Engineer: The target is translation initiation factor IF-3, possibly just one domain of it: MKGGKRTQKAADKNRINEQITGVDEVRLIGTDGEQAGVVSINEALDAAAEAGVDLVEMSPNAEPPVCRLMDYGKFLFEKSKEQKEQKKKQKQIQVKEVKFRPGTDEGDYQVKLRNLRRFLEGGDKTKVTIRFRGREMAHQELGIELLNRVKNDLEEISIVESFPRRAEGRQMIMVLAPNKK

The starting design is a 65-residue minibinder: GYTEEEDERMDELMDELQELAKKSKTLKEFLKRYKKFRKKVPEAEELDKVQLQFFEESLEKRRRQ

How does it sit on the target?

Analyst: Every structure and outcome here is computed, and none is measured. From binder helix 1, Asp11 and Asp15 form salt bridges with the target's Arg133 and Arg170, and Met10 rests on its Gly134 and Arg135. From helix 3, Glu46 and Glu56 pair with target Arg135 and Arg166, and Gln53 hydrogen-bonds to Gln140. Binder Met14 and Phe54 both lie against target Met137. Throughout, residues numbered above 100 are the target's, and each step starts from the parent sequence, the best design so far.

Engineer: Should glutamate 6 to aspartate, lysine 49 to glutamate and glutamate 57 to aspartate together be considered a gain-of-binding variant?

Analyst: No, it is predicted to lose binding. Lys49 rests on target Ala138 in the parent sequence, while Glu6 grazes Arg135 and Glu57 skims the loop from Ala167 to Gly169. The mutations shorten two acids and reverse a charge, but the variant has no reliable placement to show which matters.

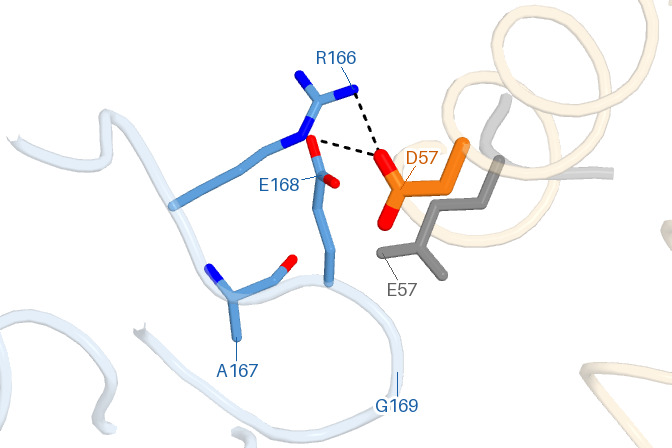
Glutamate 57 to aspartate near target Arg166 through Gly169, with the old side chain gray, the new one orange and target residues blue. Here and below, any dashes link polar atoms that lie close in one sampled model; the text follows the consensus of the predictions, so the two can differ.

Engineer: Does phenylalanine 54 to tyrosine, with glutamate 56 to glutamine, leave binding better or worse?

Analyst: Far worse, by prediction, with no dependable bound arrangement. Tyrosine adds a hydroxyl to a ring that meets the target's nonpolar Met137, and glutamine removes the charge that pairs with Arg166. Either could be costly.

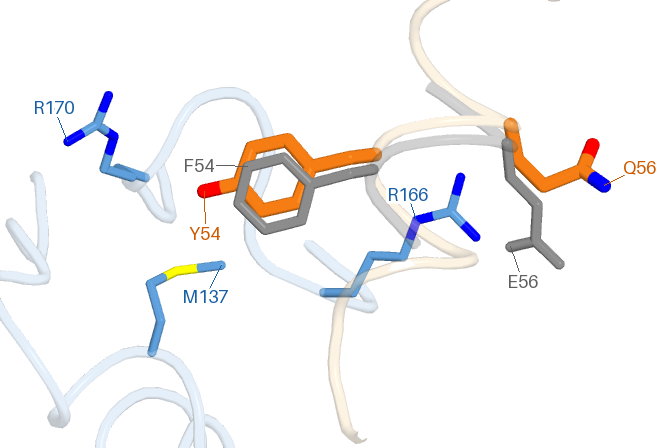
Phenylalanine 54 to tyrosine and glutamate 56 to glutamine, with target Met137, Arg166 and Arg170.

Engineer: I need a binder at least as good as the parent sequence. Does aspartate 11 to valine, with glutamine 53 to phenylalanine, clear that bar?

Analyst: No, it is expected to fall far short, and its position on the target is uncertain. Asp11 pairs with target Arg133 and hydrogen-bonds to the Gly134 backbone, while Gln53 bonds to Gln140 and the Ala167 backbone. Nonpolar side chains cannot supply those bonds, a plausible reason for the drop.

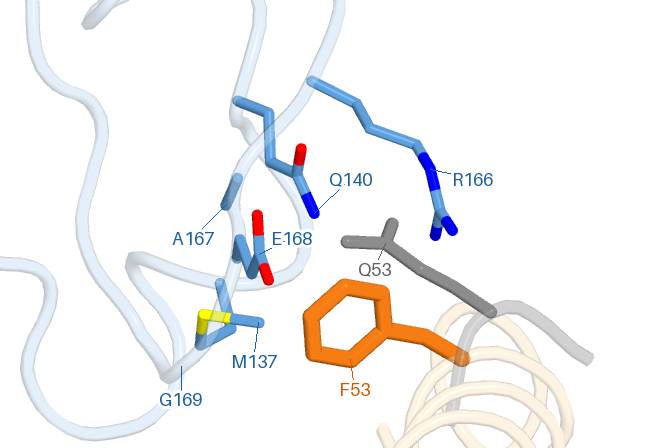
Glutamine 53 to phenylalanine among target Met137, Gln140, Arg166 and Ala167.

Engineer: Could methionine 10 to asparagine, with aspartate 11 to valine, boost affinity?

Analyst: No, predicted binding falls sharply, and no convincing complex emerges. Valine again removes the acid facing target Arg133, and the shorter, polar asparagine probably covers Gly134 and Arg135 less well than methionine. Both variants with Val11 fare badly, though neither isolates it.

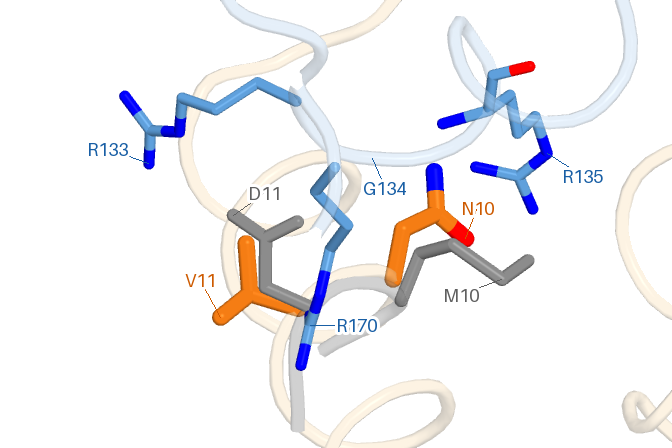
Methionine 10 to asparagine and aspartate 11 to valine, overlaid on the parent pose beside target Arg133, Gly134, Arg135 and Arg170.

Engineer: Is glutamate 46 to proline, with valine 50 to phenylalanine, a gain-of-binding variant?

Analyst: No, the computed loss is large, with no trustworthy docked position. Proline removes the acid that pairs with target Arg135 and may disturb helix 3. Val50 only brushes target Met137, Ala138 and Gln140, but there may be too little room for a ring.

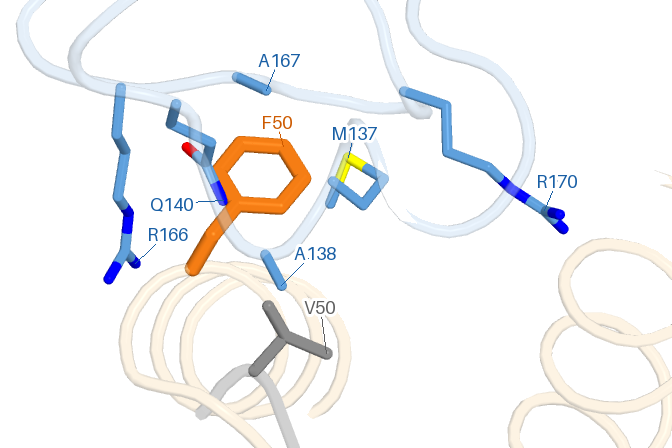
Valine 50 to phenylalanine, overlaid on the parent pose near target Met137, Ala138 and Gln140.

Engineer: Tell me whether aspartate 15 to glutamine alone makes binding better or worse.

Analyst: Worse, in the prediction. Asp15 forms a salt bridge with target Arg170, and the variant cannot be placed with confidence. Glutamine can hydrogen-bond but is neutral, which suggests that the charge matters here, although its extra length could also contribute.

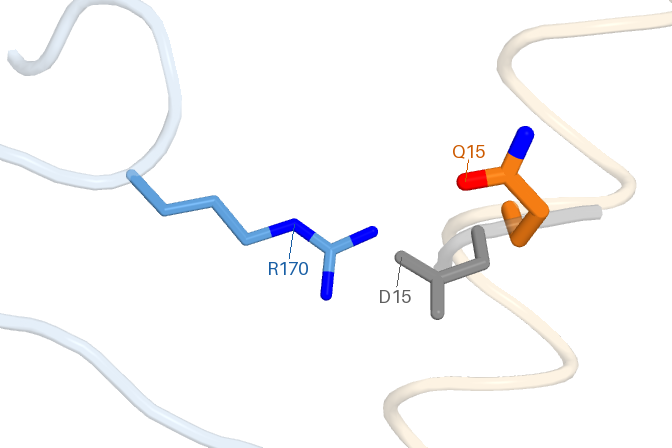
Aspartate 15 to glutamine beside target Arg170.

Engineer: Does aspartate 7 to tyrosine at least match the parent sequence?

Analyst: Yes, and it is predicted to surpass it. Asp7 hardly reaches target Gly134 and Arg135, whereas Tyr7 lies against Arg133 and Glu136 and hydrogen-bonds to Glu136. A broad ring with a polar tip seems to suit these long, charged side chains. Tyr7 is the first mutation carried into the parent sequence.

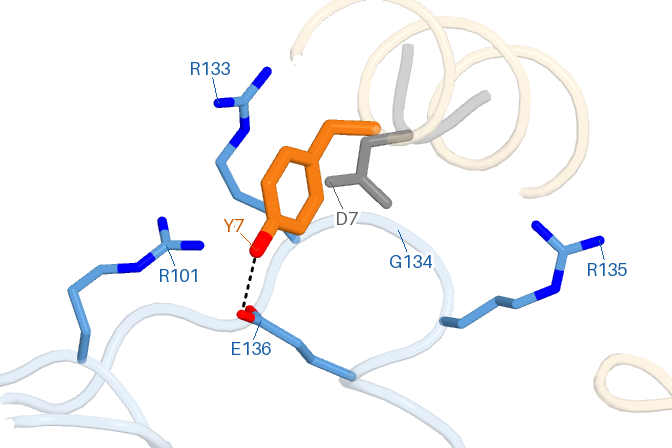
Aspartate 7 to tyrosine, with target Arg101 and Arg133 through Glu136.

Engineer: Could methionine 14 to isoleucine strengthen binding?

Analyst: No, it is expected to weaken it, so Met14 stays. Ile14 keeps the contact with target Met137 and adds Gly134 and Arg170. New hydrogen bonds join the binder's Glu43 backbone to Arg135 and its Lys49 to the Ala138 backbone. However, binder Gln18 loses its hydrogen bond to Arg170, and Glu46 comes off Ala138. Those losses may outweigh the gains, but the contacts do not settle it.

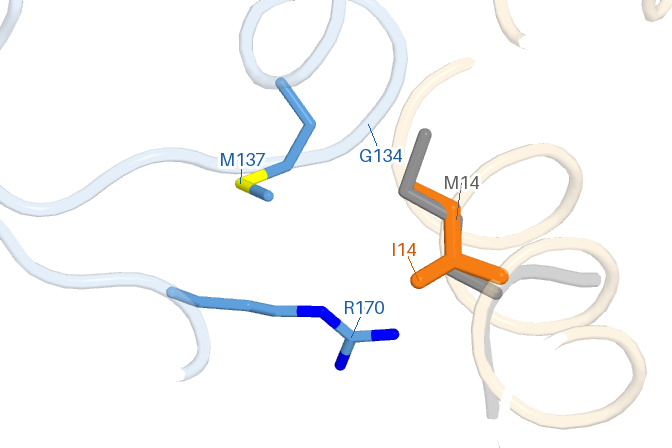
Methionine 14 to isoleucine among target Gly134, Met137 and Arg170.

Engineer: Should I expect a gain from methionine 10 to aspartate, aspartate 15 to valine and glutamate 56 to glutamine?

Analyst: No, a heavy loss of binding is predicted, and the complex is poorly defined. The step removes acids that pair with target Arg170 and Arg166, along with the methionine covering Gly134 and Arg135. It echoes earlier losses involving these positions without separating their shares.

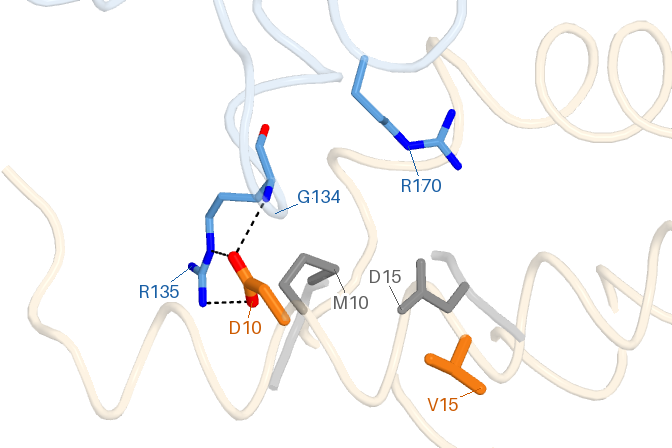
Methionine 10 to aspartate and aspartate 15 to valine, with target Gly134, Arg135 and Arg170.

Engineer: Is binding better or worse with methionine 14 to isoleucine, leucine 17 to isoleucine and glutamine 18 to glutamate?

Analyst: Better, as modelled, and all three join the parent sequence. Ile14 makes the same contacts as it does alone, with the same shifts at binder Glu43, Glu46 and Lys49. Now, though, Glu18 forms a salt bridge with target Arg170 in place of glutamine's hydrogen bond, and binder Glu60 gains one with Arg166. The charge at 18 may offset the cost of Ile14. Ile17 has no lasting target contact, but could contribute through the binder's own packing.

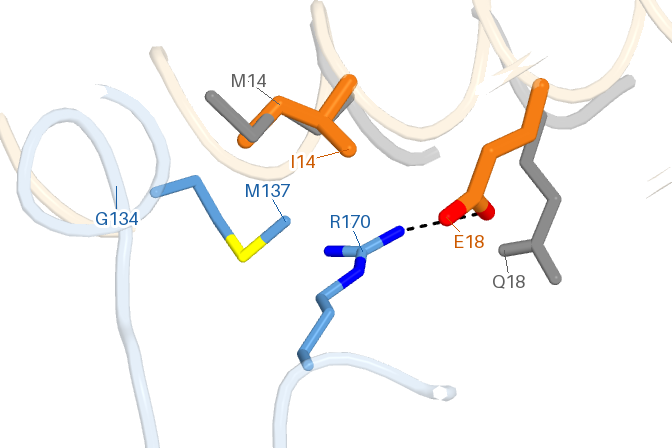
Methionine 14 to isoleucine and glutamine 18 to glutamate, with target Gly134, Met137 and Arg170.

Engineer: Does threonine 3 to serine clear the bar set by the parent sequence?

Analyst: Yes, its predicted binding is about equal. Neither side chain at this binder loop position holds a contact with the target, so losing a methyl group probably changes little. The parent sequence keeps Thr3.

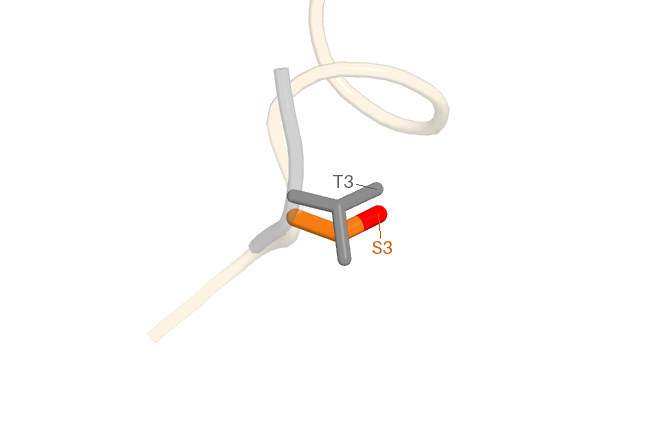
Threonine 3 to serine, with no target residue near enough to draw.

Engineer: Could tyrosine 2 to valine, with leucine 52 to isoleucine, boost affinity?

Analyst: Yes, predicted binding improves, and both mutations are carried forward. The contacts do not explain why. Val2 gives up tyrosine's contact with target Arg135, position 52 makes no stable target contact in either form, and binder Tyr7 stops leaning on Glu136, though their hydrogen bond remains.

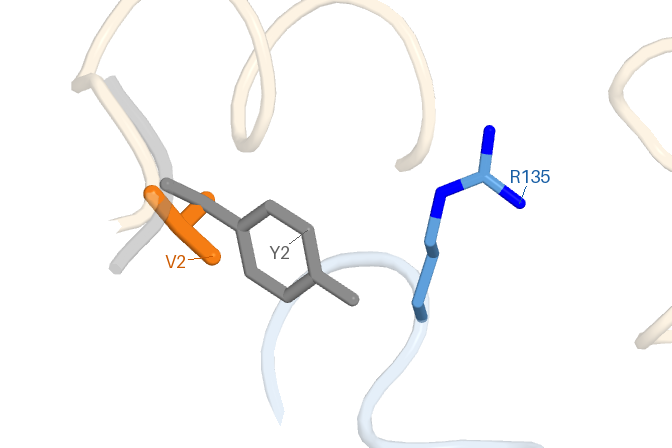
Tyrosine 2 to valine near target Arg135.

Engineer: Should tyrosine 7 to aspartate be considered a gain-of-binding variant?

Analyst: No, it is predicted to lose a great deal of binding. Tyr7 now hydrogen-bonds to target Arg101 and Glu136, and Asp7 retains only the contact with Arg133. Binder Glu46 settles against Arg135 but loses its hydrogen bond to His139, and the Glu43 backbone lets go of Arg135. This single reversal supports the value of tyrosine's reach.

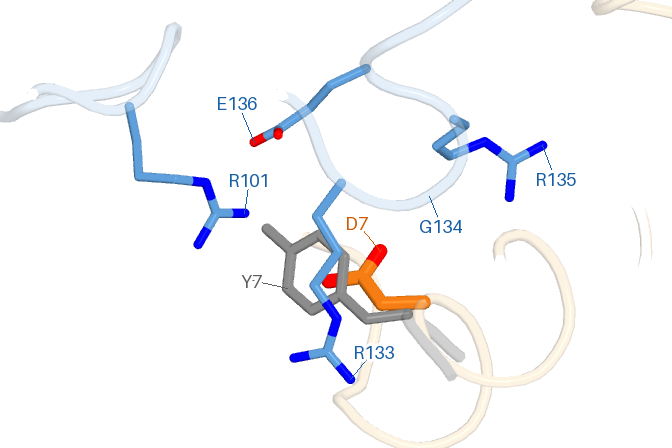
Tyrosine 7 to aspartate, with target Arg101 and Arg133 through Glu136.

Engineer: Tell me whether aspartate 11 to tyrosine, glutamate 43 to glutamine and glutamate 57 to glutamine leave binding better or worse.

Analyst: Far worse, by prediction, with no reliable fit to the target. Asp11 bridges target Arg133 and Arg170, which a bulky, neutral tyrosine is unlikely to do. Glu43 bonds through its backbone, which glutamine retains, while Glu57 touches target Glu168 and bonds to the Gly169 backbone. Position 11 is the natural suspect, but all three mutations remove negative charge near an arginine-rich surface.

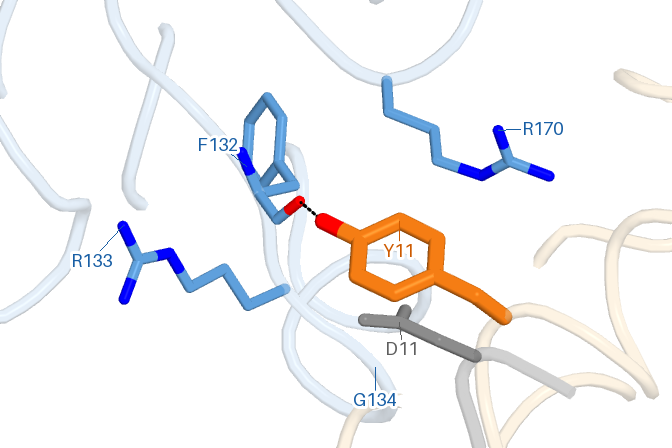
Aspartate 11 to tyrosine among target Phe132, Arg133, Gly134 and Arg170.

Engineer: Is valine 50 to leucine, with phenylalanine 54 to aspartate, at least as good as the parent sequence?

Analyst: No, its computed binding falls far short, and its placement is unresolved. Aspartate replaces the ring against target Met137 with a small charged group, probably a poor partner for that greasy side chain. Leucine also adds bulk where Val50 just grazes Met137 and Gln140.

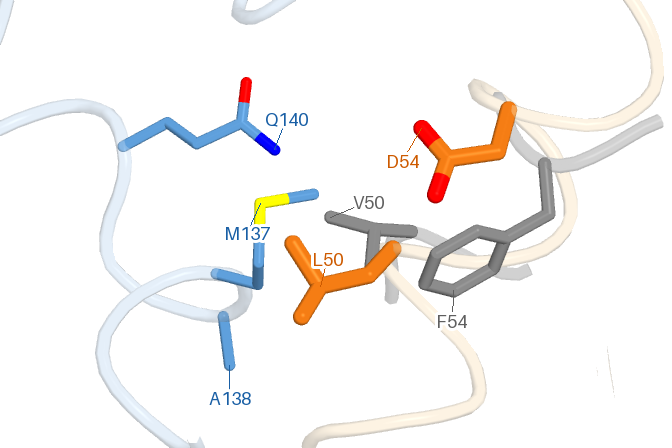
Valine 50 to leucine and phenylalanine 54 to aspartate, overlaid on the parent pose near target Met137, Ala138 and Gln140.

Engineer: Could tyrosine 7 to aspartate, with glutamine 53 to tyrosine, strengthen binding?

Analyst: No, it is expected to weaken it greatly. Asp7 again loses the bonds to target Arg101 and Glu136. Tyr53 spreads over Met137, Gln140, Arg166 and Ala167 and keeps the bond to the Ala167 backbone, but not the one to Gln140. Binder Phe54 leaves Met137, and Glu57 loses its bond to Gly169. Since Asp7 alone is very costly, all we learn of Tyr53's effect is that it does not rescue the variant.

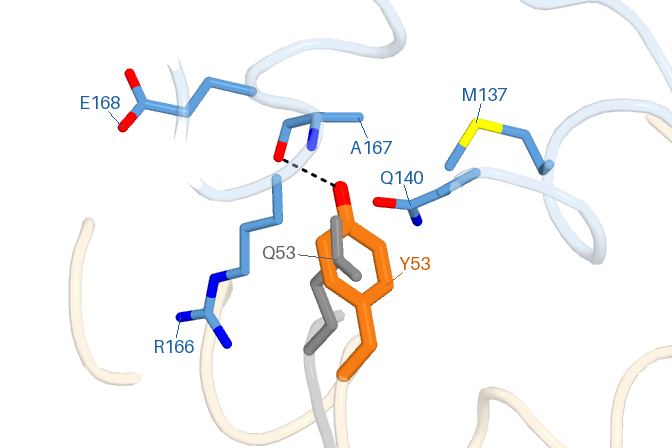
Glutamine 53 to tyrosine among target Met137, Gln140, Arg166 and Ala167.

Engineer: Which design is best overall?

Analyst: The one carrying Val2, Tyr7, Ile14, Ile17, Glu18 and Ile52, which has a confidently modelled interface and is predicted to bind far better than the start: GVTEEEYERMDELIDEIEELAKKSKTLKEFLKRYKKFRKKVPEAEELDKVQIQFFEESLEKRRRQ

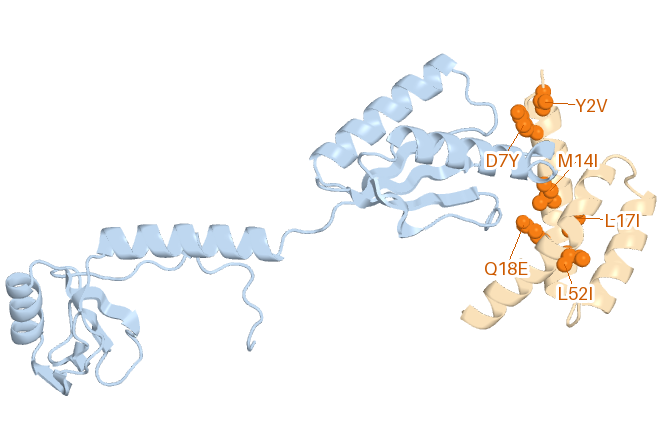
The whole final complex, with the target pale blue, the binder pale orange and side chains that differ from the start as orange spheres.

Engineer: What does this target want from a binder?

Analyst: The predictions favor acids facing its arginines: binder Glu4 and Asp11 at Arg133, then Asp11, Asp15 and Glu18 around Arg170, Glu46 at Arg135, and Glu56 at Arg166. They favor tyrosine at 7, lying on Arg133 and bonding to Arg101 and Glu136. Tyr7 and Asp15 have support from single mutations, while most other preferences rest on contacts and combined steps.

Between the charges, they favor nonpolar cover, with Met10 on target Gly134 and Arg135, and Phe54 and position 14 on Met137. Isoleucine at 14 comes out ahead only alongside Ile17 and Glu18. Gln53 supplies hydrogen bonds to target Gln140 and the Ala167 backbone.

The predictions argue against neutralizing the paired acids or returning position 7 to aspartate and, more tentatively, against more polar residues at 10 or 54, proline at 46, and extra bulk at 50 or 53.